The target is FlgN, a flagellar protein from a bacterium of the PVC group. The site lies across its helices and mixes charged and polar side chains with exposed leucines. The binder is a 113-residue nanobody, numbered sequentially rather than by an antibody scheme.

Target sequence: MNTAEFLSSLAVELGDYLEVCGRAYQLVQEENRYLNSSSPRDAYSKSEERKELLERVSGAMVRIKAHKALWAKIPAGERVKHMNISQLIKQNMDLIMKTVMLDRENEKLMLKHGMVPPDRLPSSAQNNPGAVAGMYQRNQPGG

Starting nanobody: QVQLQESGGGLVQPGGSLRLSCAASGTIVSEVVMGWYRQAPGKERELVASIGFSGSTYYAESVEGRFTISRDNVKNTLYLQMNSLKPEDTAMYYCRDFSRPSWGQGTQVTVSS

The predicted pose of the binder on its target:
């Protein structure tokens, strides 16, 4: 595969990830709306879709991380010719970040309501050492 | 409920310019990732340009240097300025809010001599 074919394929893949991550953000926003309503347990209504979407987002994060590593090995002069790819990566990562941050807020609201939080995004769970252990977990990532 | 209304398409000669507009309601264009897709007959939809939360912009290689995505936060409107138009830019253009499932009806751009 030559460079042009690789970059075209990568742009399509990253565009597809924007769609997946956008749907995940929408779902987490909907859960947040329920948690701030008079019917917070309605946040569970999307649990099957959530599981599917979180798997897809986790896969996208793994692929994006791999692409960033390969991108970093390309000489700077070549990278400057294709800065559009780095912008698309940034858009994906920003969307994922907003989703993870809101999901952490939702977990806090669920615990306040005496609810059991569902599984979070794997990177968030892996970066929060107390996430699996406690029912009244504060959002304490390693930072 | 998000509603997106595209406008500004039309028939233009090669080398010409058009500005597409997308009036948004039910979403705030500066708080979401927004973009433009296009679909030519018999082709898949392709992402043409997108603008992120921080103002970061992406352009497909086929349009880079000719197209500019922007937003007006006061009017809550997304724009696509299209310069130096070519026959291969002929397509239906769609405004997209990546945080929502819906698509607009699109606006037709036809570049023909």
């Amino acid at each position: 595969m030559n460079t042009a074919e690789f970059l075209s394929s990568l742009a399509v893949e990253l565009g597809d990830y924007l769609e997946v991550c956008g749907r995940a953000y929408q779902l987490v926003q909907e859960e947040n709306r329920y948690l701030n309503s008079s019917s917070p347990r309605d946040a569970y209504s999307k649990s099957e879709e959530r599981k599917e979407l979180l798997e897809r987002v986790s896969g996208a994060m793994v692929r994006i991380k791999a692409h960033k590593a390969l991108w970093a090995k390309i000489p700077a002069g070549e990278r400057v010719k294709h800065m559009n790819i780095s912008q698309l990566i940034k858009q994906n990562m920003d969307l994922i970040m907003k989703t993870v941050m809101l999901d952490r807020e939702n977990e806090k609201l669920m615990l306040k309501h005496g609810m059991v939080p569902p599984d979070r995004l794997p990177s968030s769970a892996q970066n929060n050492p107390g996430a699996v252990a406690g029912m009244y977990q504060r959002n304490q990532p390693g930072g | 409920q998000v509603q997106l209304q595209e406008s500004g398409g039309g028939l233009v000669q090669p080398g010409g310019s058009l500005r597409l507009s997308c009036a948004a309601s039910g979403t705030i264009v500066s708080e979401v990732v927004m973009g433009w897709y296009r679909q030519a007959p018999g082709k898949e939809r392709e992402l043409v340009a997108s603008i992120g939360f921080s103002g970061s912009t992406y352009y497909a290689e086929s349009v880079e240097g000719r197209f500019t995505i922007s937003r007006d936060n006061v009017k809550n409107t997304l724009y696509l300025q299209m310069n130096s138009l070519k026959p291969e830019d002929t397509a239906m253009y769609y405004c997209r809010d990546f945080s929502r499932p819906s698509w607009g009806q699109g606006t037709q751009v036809t570049v023909s001599s």

At the outset, the nanobody's CDR2 lies along the target stretch from Asn84 to Lys98, while CDR3 meets target Leu18 and Glu19. All structures and outcomes here are computational predictions about the interface, with nothing measured.

## Round 1: Ser50→Arg

Ser50→Arg in CDR2 is predicted to diminish binding sharply. The serine hydrogen-bonds to target Gln91, with a backbone bond as well, whereas the arginine variant has no reliable placement on the target. A long, charged side chain probably does not fit here.

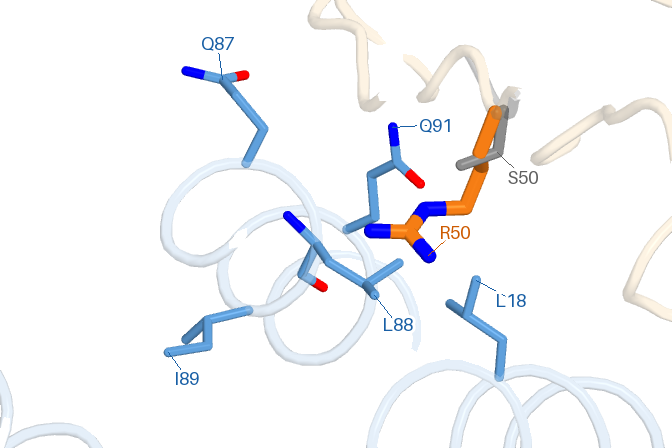
Ser50→Arg overlaid on the earlier pose near Leu88 and Gln91, with the old side chain gray, the new one orange and target residues blue. These views use one predicted model apiece and draw its polar contacts as dashes; the description keeps to bonds found in a majority of the models.

## Round 2: Tyr58→Asp

A large drop in binding is predicted for Tyr58→Asp, also in CDR2. The tyrosine rests against target Asn84 and Leu88, and with aspartate the docking becomes uncertain. A short, charged group is likely a poor cover for leucine.

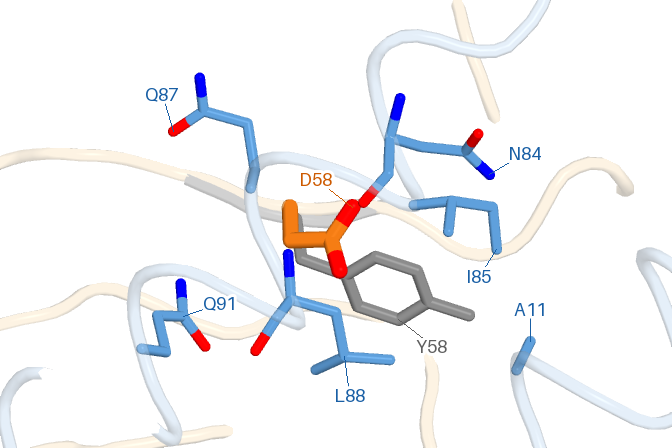
Tyr58→Asp overlaid on the earlier pose, near target Asn84 and Leu88.

## Round 3: Tyr58→Leu

Tyr58→Leu is expected to diminish binding greatly. No trustworthy pose emerges to replace tyrosine's packing on target Asn84 and Leu88. Hydrophobicity alone seems insufficient, so reach or shape may matter.

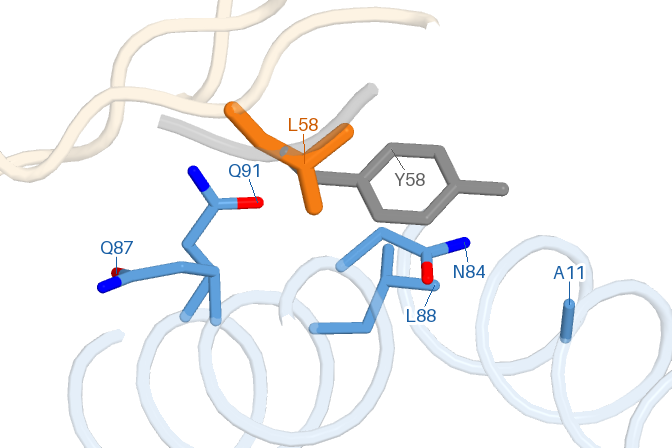
Tyr58→Leu beside target Asn84, Gln87 and Leu88.

## Round 4: Pro101→Thr

With Pro101→Thr in CDR3, predicted binding is essentially unchanged. Proline only grazes target Gln26, while threonine lies against target Arg23, and binder Arg100 is no longer near the like charge of target Arg33. These shifts bring no clear gain, so the starting design stays.

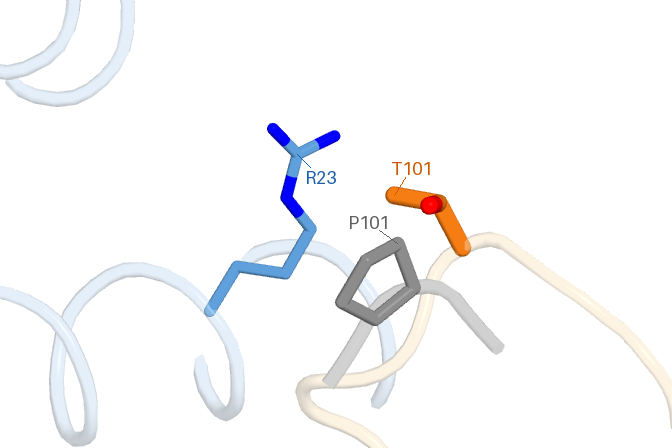
Pro101→Thr beside target Arg23, with the old binder overlaid on the new pose.

## Round 5: Gly52→Ala

Gly52→Ala in CDR2 is predicted to diminish binding severely. Glycine just brushes target Gln91, yet adding a methyl group leaves the complex poorly defined. Space may be tight, or the loop may need glycine's backbone freedom.

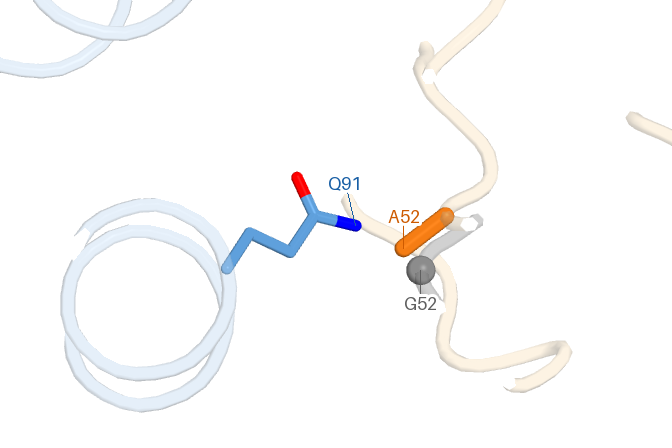
Gly52→Ala next to target Gln91.

## Round 6: Phe98→Gln

Predicted binding falls steeply with Phe98→Gln in CDR3. The ring lies against target Leu18 and Glu19, and the glutamine variant has no dependable pose. A polar amide probably cannot replace that broad nonpolar face.

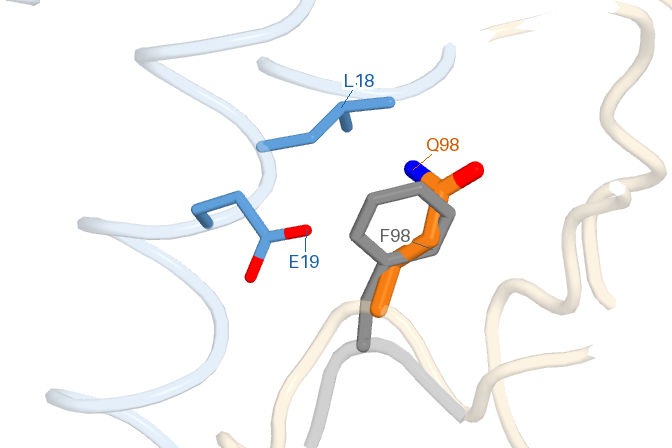
Phe98→Gln overlaid on the earlier pose, by target Leu18 and Glu19.

## Round 7: Tyr58→Met

Tyr58→Met is predicted to boost binding and becomes the running best. Methionine keeps the packing on target Asn84 and Leu88 and adds Gln87, although binder Tyr59 loses its backbone hydrogen bond to Asn84. Its flexible, unbranched chain may follow this surface in a way leucine and aspartate cannot.

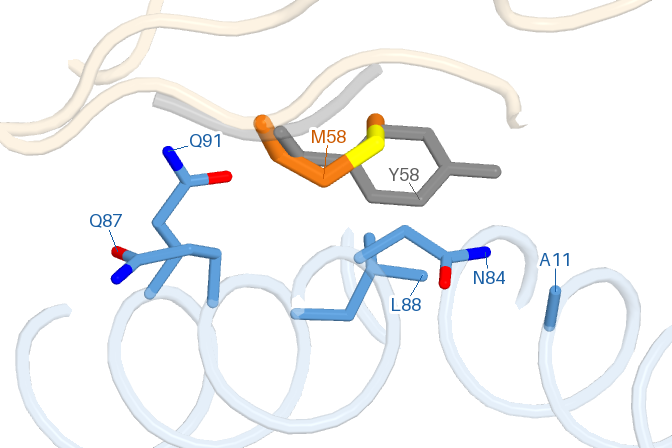
Tyr58→Met among target Asn84, Gln87 and Leu88.

## Round 8: Phe98→Ile

Phe98→Ile is expected to diminish binding and is set aside. Isoleucine still meets target Leu18 but loses Glu19, and binder Ser99 settles against target Gly22. Taken with the glutamine result, this suggests that both the ring's breadth and its nonpolar character count.

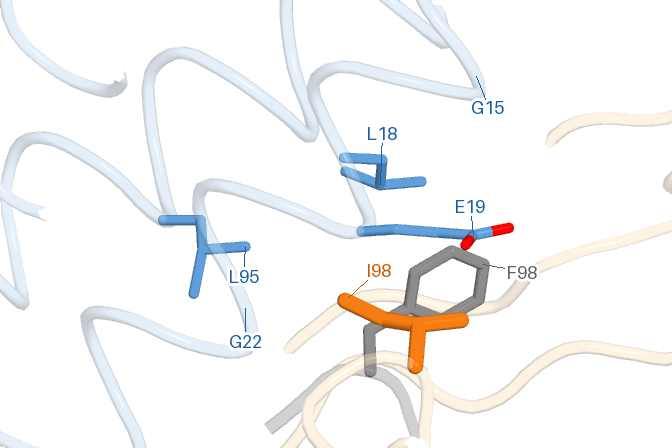
Phe98→Ile near target Leu18, Glu19 and Gly22.

## Round 9: Ser99→Gly

Ser99→Gly in CDR3 brings a large predicted boost in binding and is carried forward. Serine only skims target Gly22 and Gln26, whereas glycine forms a backbone hydrogen bond to target Glu19. Binder Phe98 gains a backbone bond to Gln26, and binder Arg100 is no longer close to target Arg33. Removing the side chain plausibly lets the loop nestle against the helix.

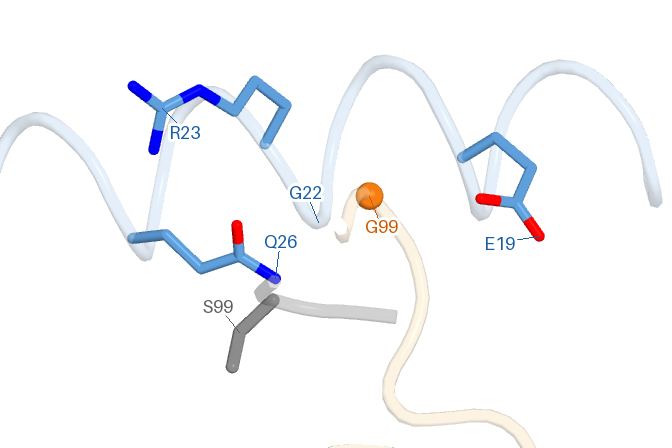
Ser99→Gly near target Glu19, Gly22 and Gln26, with the old binder overlaid on the new pose.

## Round 10: Ile51→Val

Ile51→Val in CDR2 leaves predicted binding about where it was. Either residue makes only glancing contact with target Gln91, so the shorter side chain seems to matter little. The running best keeps isoleucine.

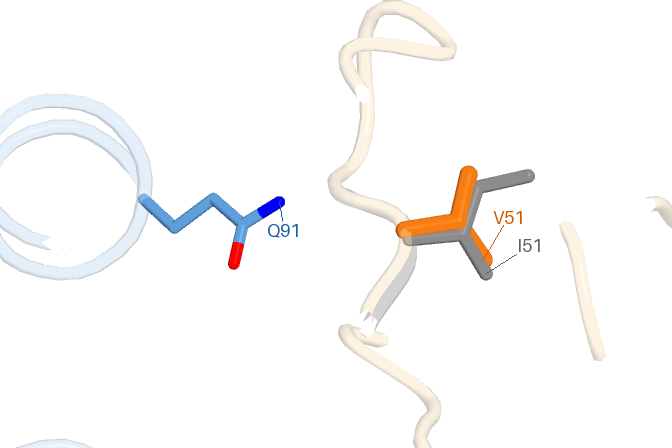
Ile51→Val near target Gln91.

## Round 11: Val32→Ala + Ser56→Asp

Together, Val32→Ala + Ser56→Asp are predicted to boost binding, and both join the running best. Position 32, in CDR1, has no consistent target contact before or after. In CDR2, Asp56 keeps serine's packing on target Lys90 and backbone bond to Gln91, and adds a further hydrogen bond to Gln91. An acid could suit the neighboring lysine, though it also sits near the like charge of target Asp94. Neither substitution is tested alone, so the credit cannot be divided.

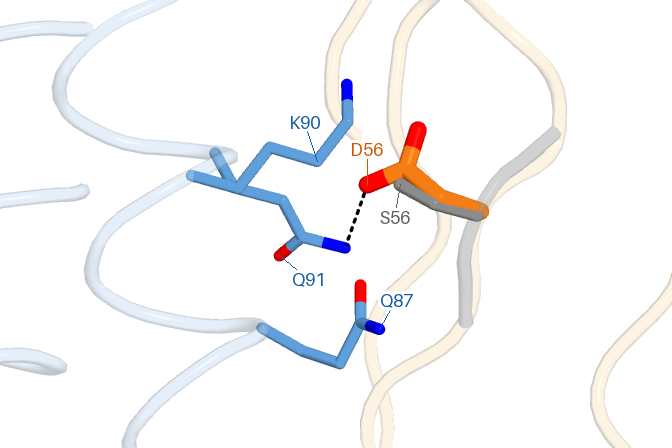
Ser56→Asp beside target Gln87, Lys90 and Gln91.

## Round 12: Ser50→Glu

Ser50→Glu is predicted to diminish binding markedly. Serine's hydrogen bond to target Gln91 gives way to an uncertain pose. Since arginine fares similarly, the trouble is probably bulk or the burial of either charge.

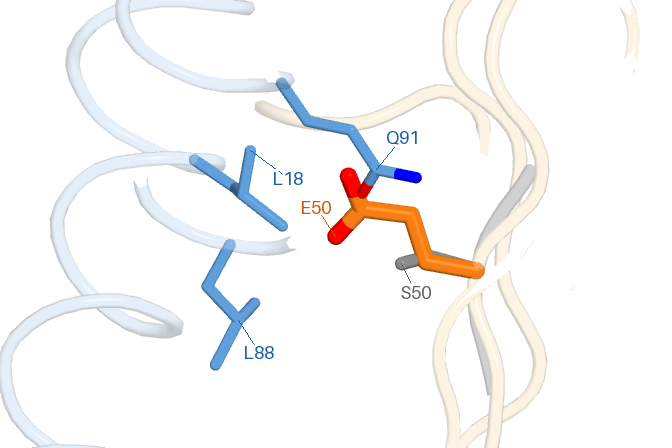
Ser50→Glu overlaid on the earlier pose, near target Leu18, Leu88 and Gln91.

## Round 13: Arg96→Tyr

Expected binding diminishes with Arg96→Tyr in CDR3. The salt bridge to target Glu19 becomes a neutral hydrogen bond, likely a weaker match for an acid. Binder Asp97 and Phe98 also lose their bonds to target Gln26, binder Val33 comes off target Gln91, and binder Arg100 again nears target Arg33.

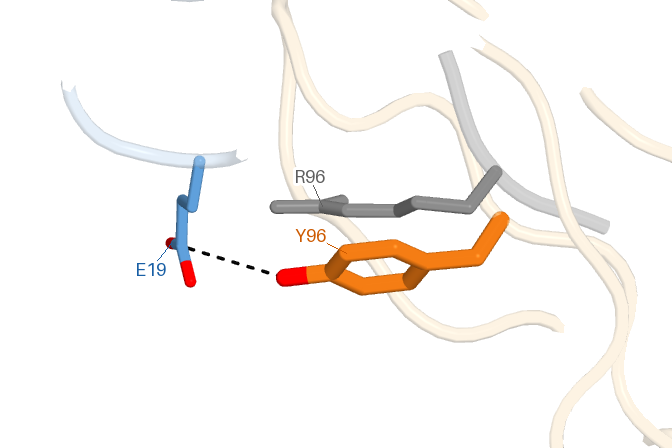
Arg96→Tyr facing target Glu19.

## Round 14: Gly99→Ser

Gly99→Ser is predicted to diminish binding, so glycine stays. Serine leans on target Tyr25 and binder Pro101 on target Gln26, but the backbone bond to target Glu19 disappears. So do the bonds from binder Asp97 and Phe98 to Gln26 and Val33's packing on target Gln91. This reversal supports the idea that glycine helps seat the loop.

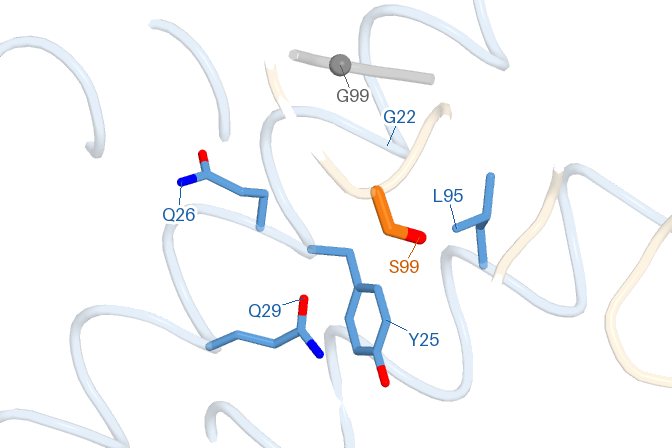
Gly99→Ser near target Gly22, Tyr25 and Gln26, with the old binder overlaid on the new pose.

## Round 15: Gly52→Trp

A heavy loss of binding is predicted for Gly52→Trp. Glycine's light touch on target Gln91 is replaced by no convincing arrangement. As even alanine is poorly tolerated, this position may have no room for a side chain.

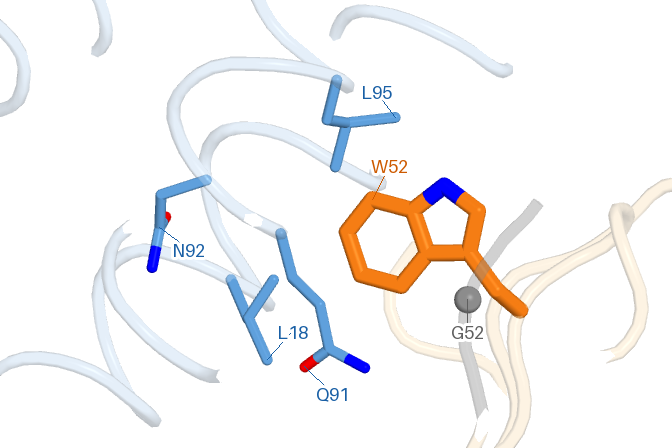
Gly52→Trp near target Leu18, Gln91 and Leu95.

## Round 16: Ser50→Arg

Applied to the current running best, Ser50→Arg is again predicted to diminish binding sharply. Serine bonds to target Gln91, and with arginine the placement is once more unreliable. The substitutions adopted since round 1 apparently make no room for it.

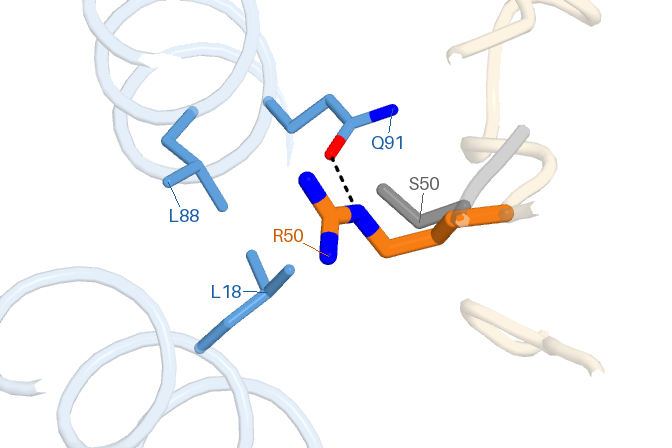
Ser50→Arg near target Leu18, Leu88 and Gln91.

## Round 17: Ser50→Lys + Arg96→Asn

The pair Ser50→Lys + Arg96→Asn is expected to diminish binding greatly. It removes the side chains that hydrogen-bond to target Gln91 and form the salt bridge with target Glu19, and no credible pose remains. Earlier rounds make both substitutions suspect, but their effects cannot be separated.

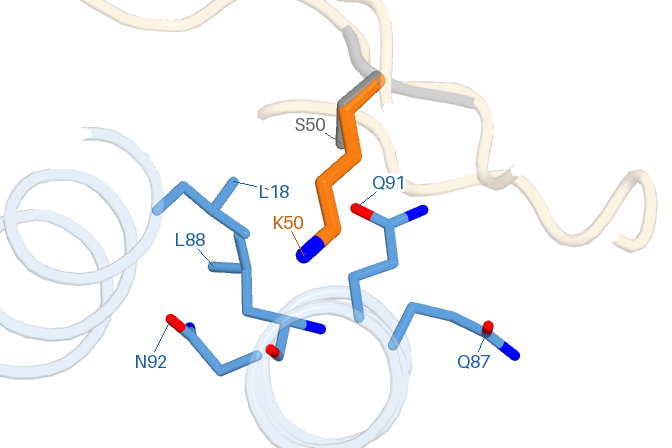
Ser50→Lys overlaid on the earlier pose, near target Leu88 and Gln91.

## Round 18: Phe53→Leu

Phe53→Leu in CDR2 makes little difference to predicted binding and is not kept. Leucine retains packing on target Tyr25, Leu95 and Lys98 but loses Asp94. Binder Ser50 gains a backbone bond to target Gln91, and binder Ser54 a hydrogen bond to target Lys90. These may offset the loss of binder Val33's packing and an Asp56 bond at Gln91, and of binder Asp97's bond to target Gln26.

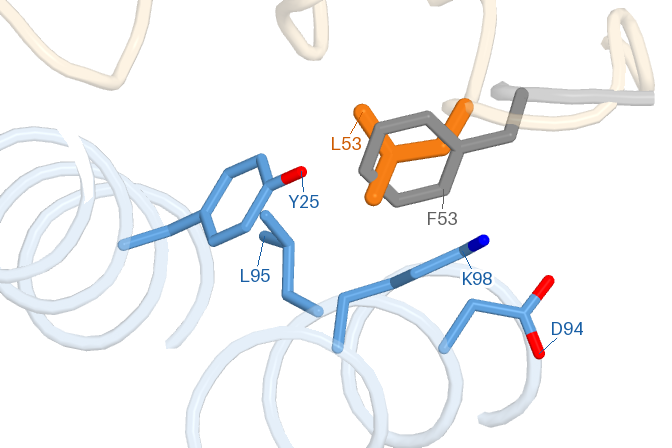
Phe53→Leu among target Tyr25, Asp94, Leu95 and Lys98.

## What this target wants

The best design overall comes from round 11 and carries Val32→Ala + Ser56→Asp + Tyr58→Met + Ser99→Gly. It has a confidently modelled interface and is predicted to bind far better than the starting nanobody.

Final nanobody: QVQLQESGGGLVQPGGSLRLSCAASGTIVSEAVMGWYRQAPGKERELVASIGFSGDTMYAESVEGRFTISRDNVKNTLYLQMNSLKPEDTAMYYCRDFGRPSWGQGTQVTVSS

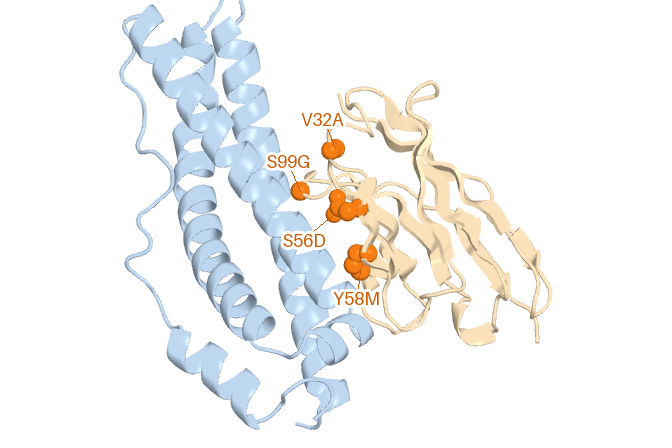
The final complex, with the target pale blue, the binder pale orange and side chains that differ from the start as orange spheres.

Around target Leu18, Glu19 and Gln26, the predictions favor a CDR3 with a positive Arg96 for the salt bridge, a broad aromatic Phe98 for packing, and Gly99 for a close backbone approach. Framework Tyr37 and Glu61 add hydrogen bonds to target Glu19 and His82, respectively, though neither is varied.

Around target Gln91, they favor a small, polar Ser50 and a bare Gly52 in CDR2, with flexible Met58 covering target Asn84, Gln87 and Leu88. Binder position 53 accepts either hydrophobic residue tried, phenylalanine or leucine, against target Tyr25 and Leu95. Asp56 is supported only in combination with Ala32.

The changes to avoid on the binder are long, charged residues at 50, added side chains at 52 or 99, aspartate or leucine at 58, and giving up the charge at 96 or the ring at 98.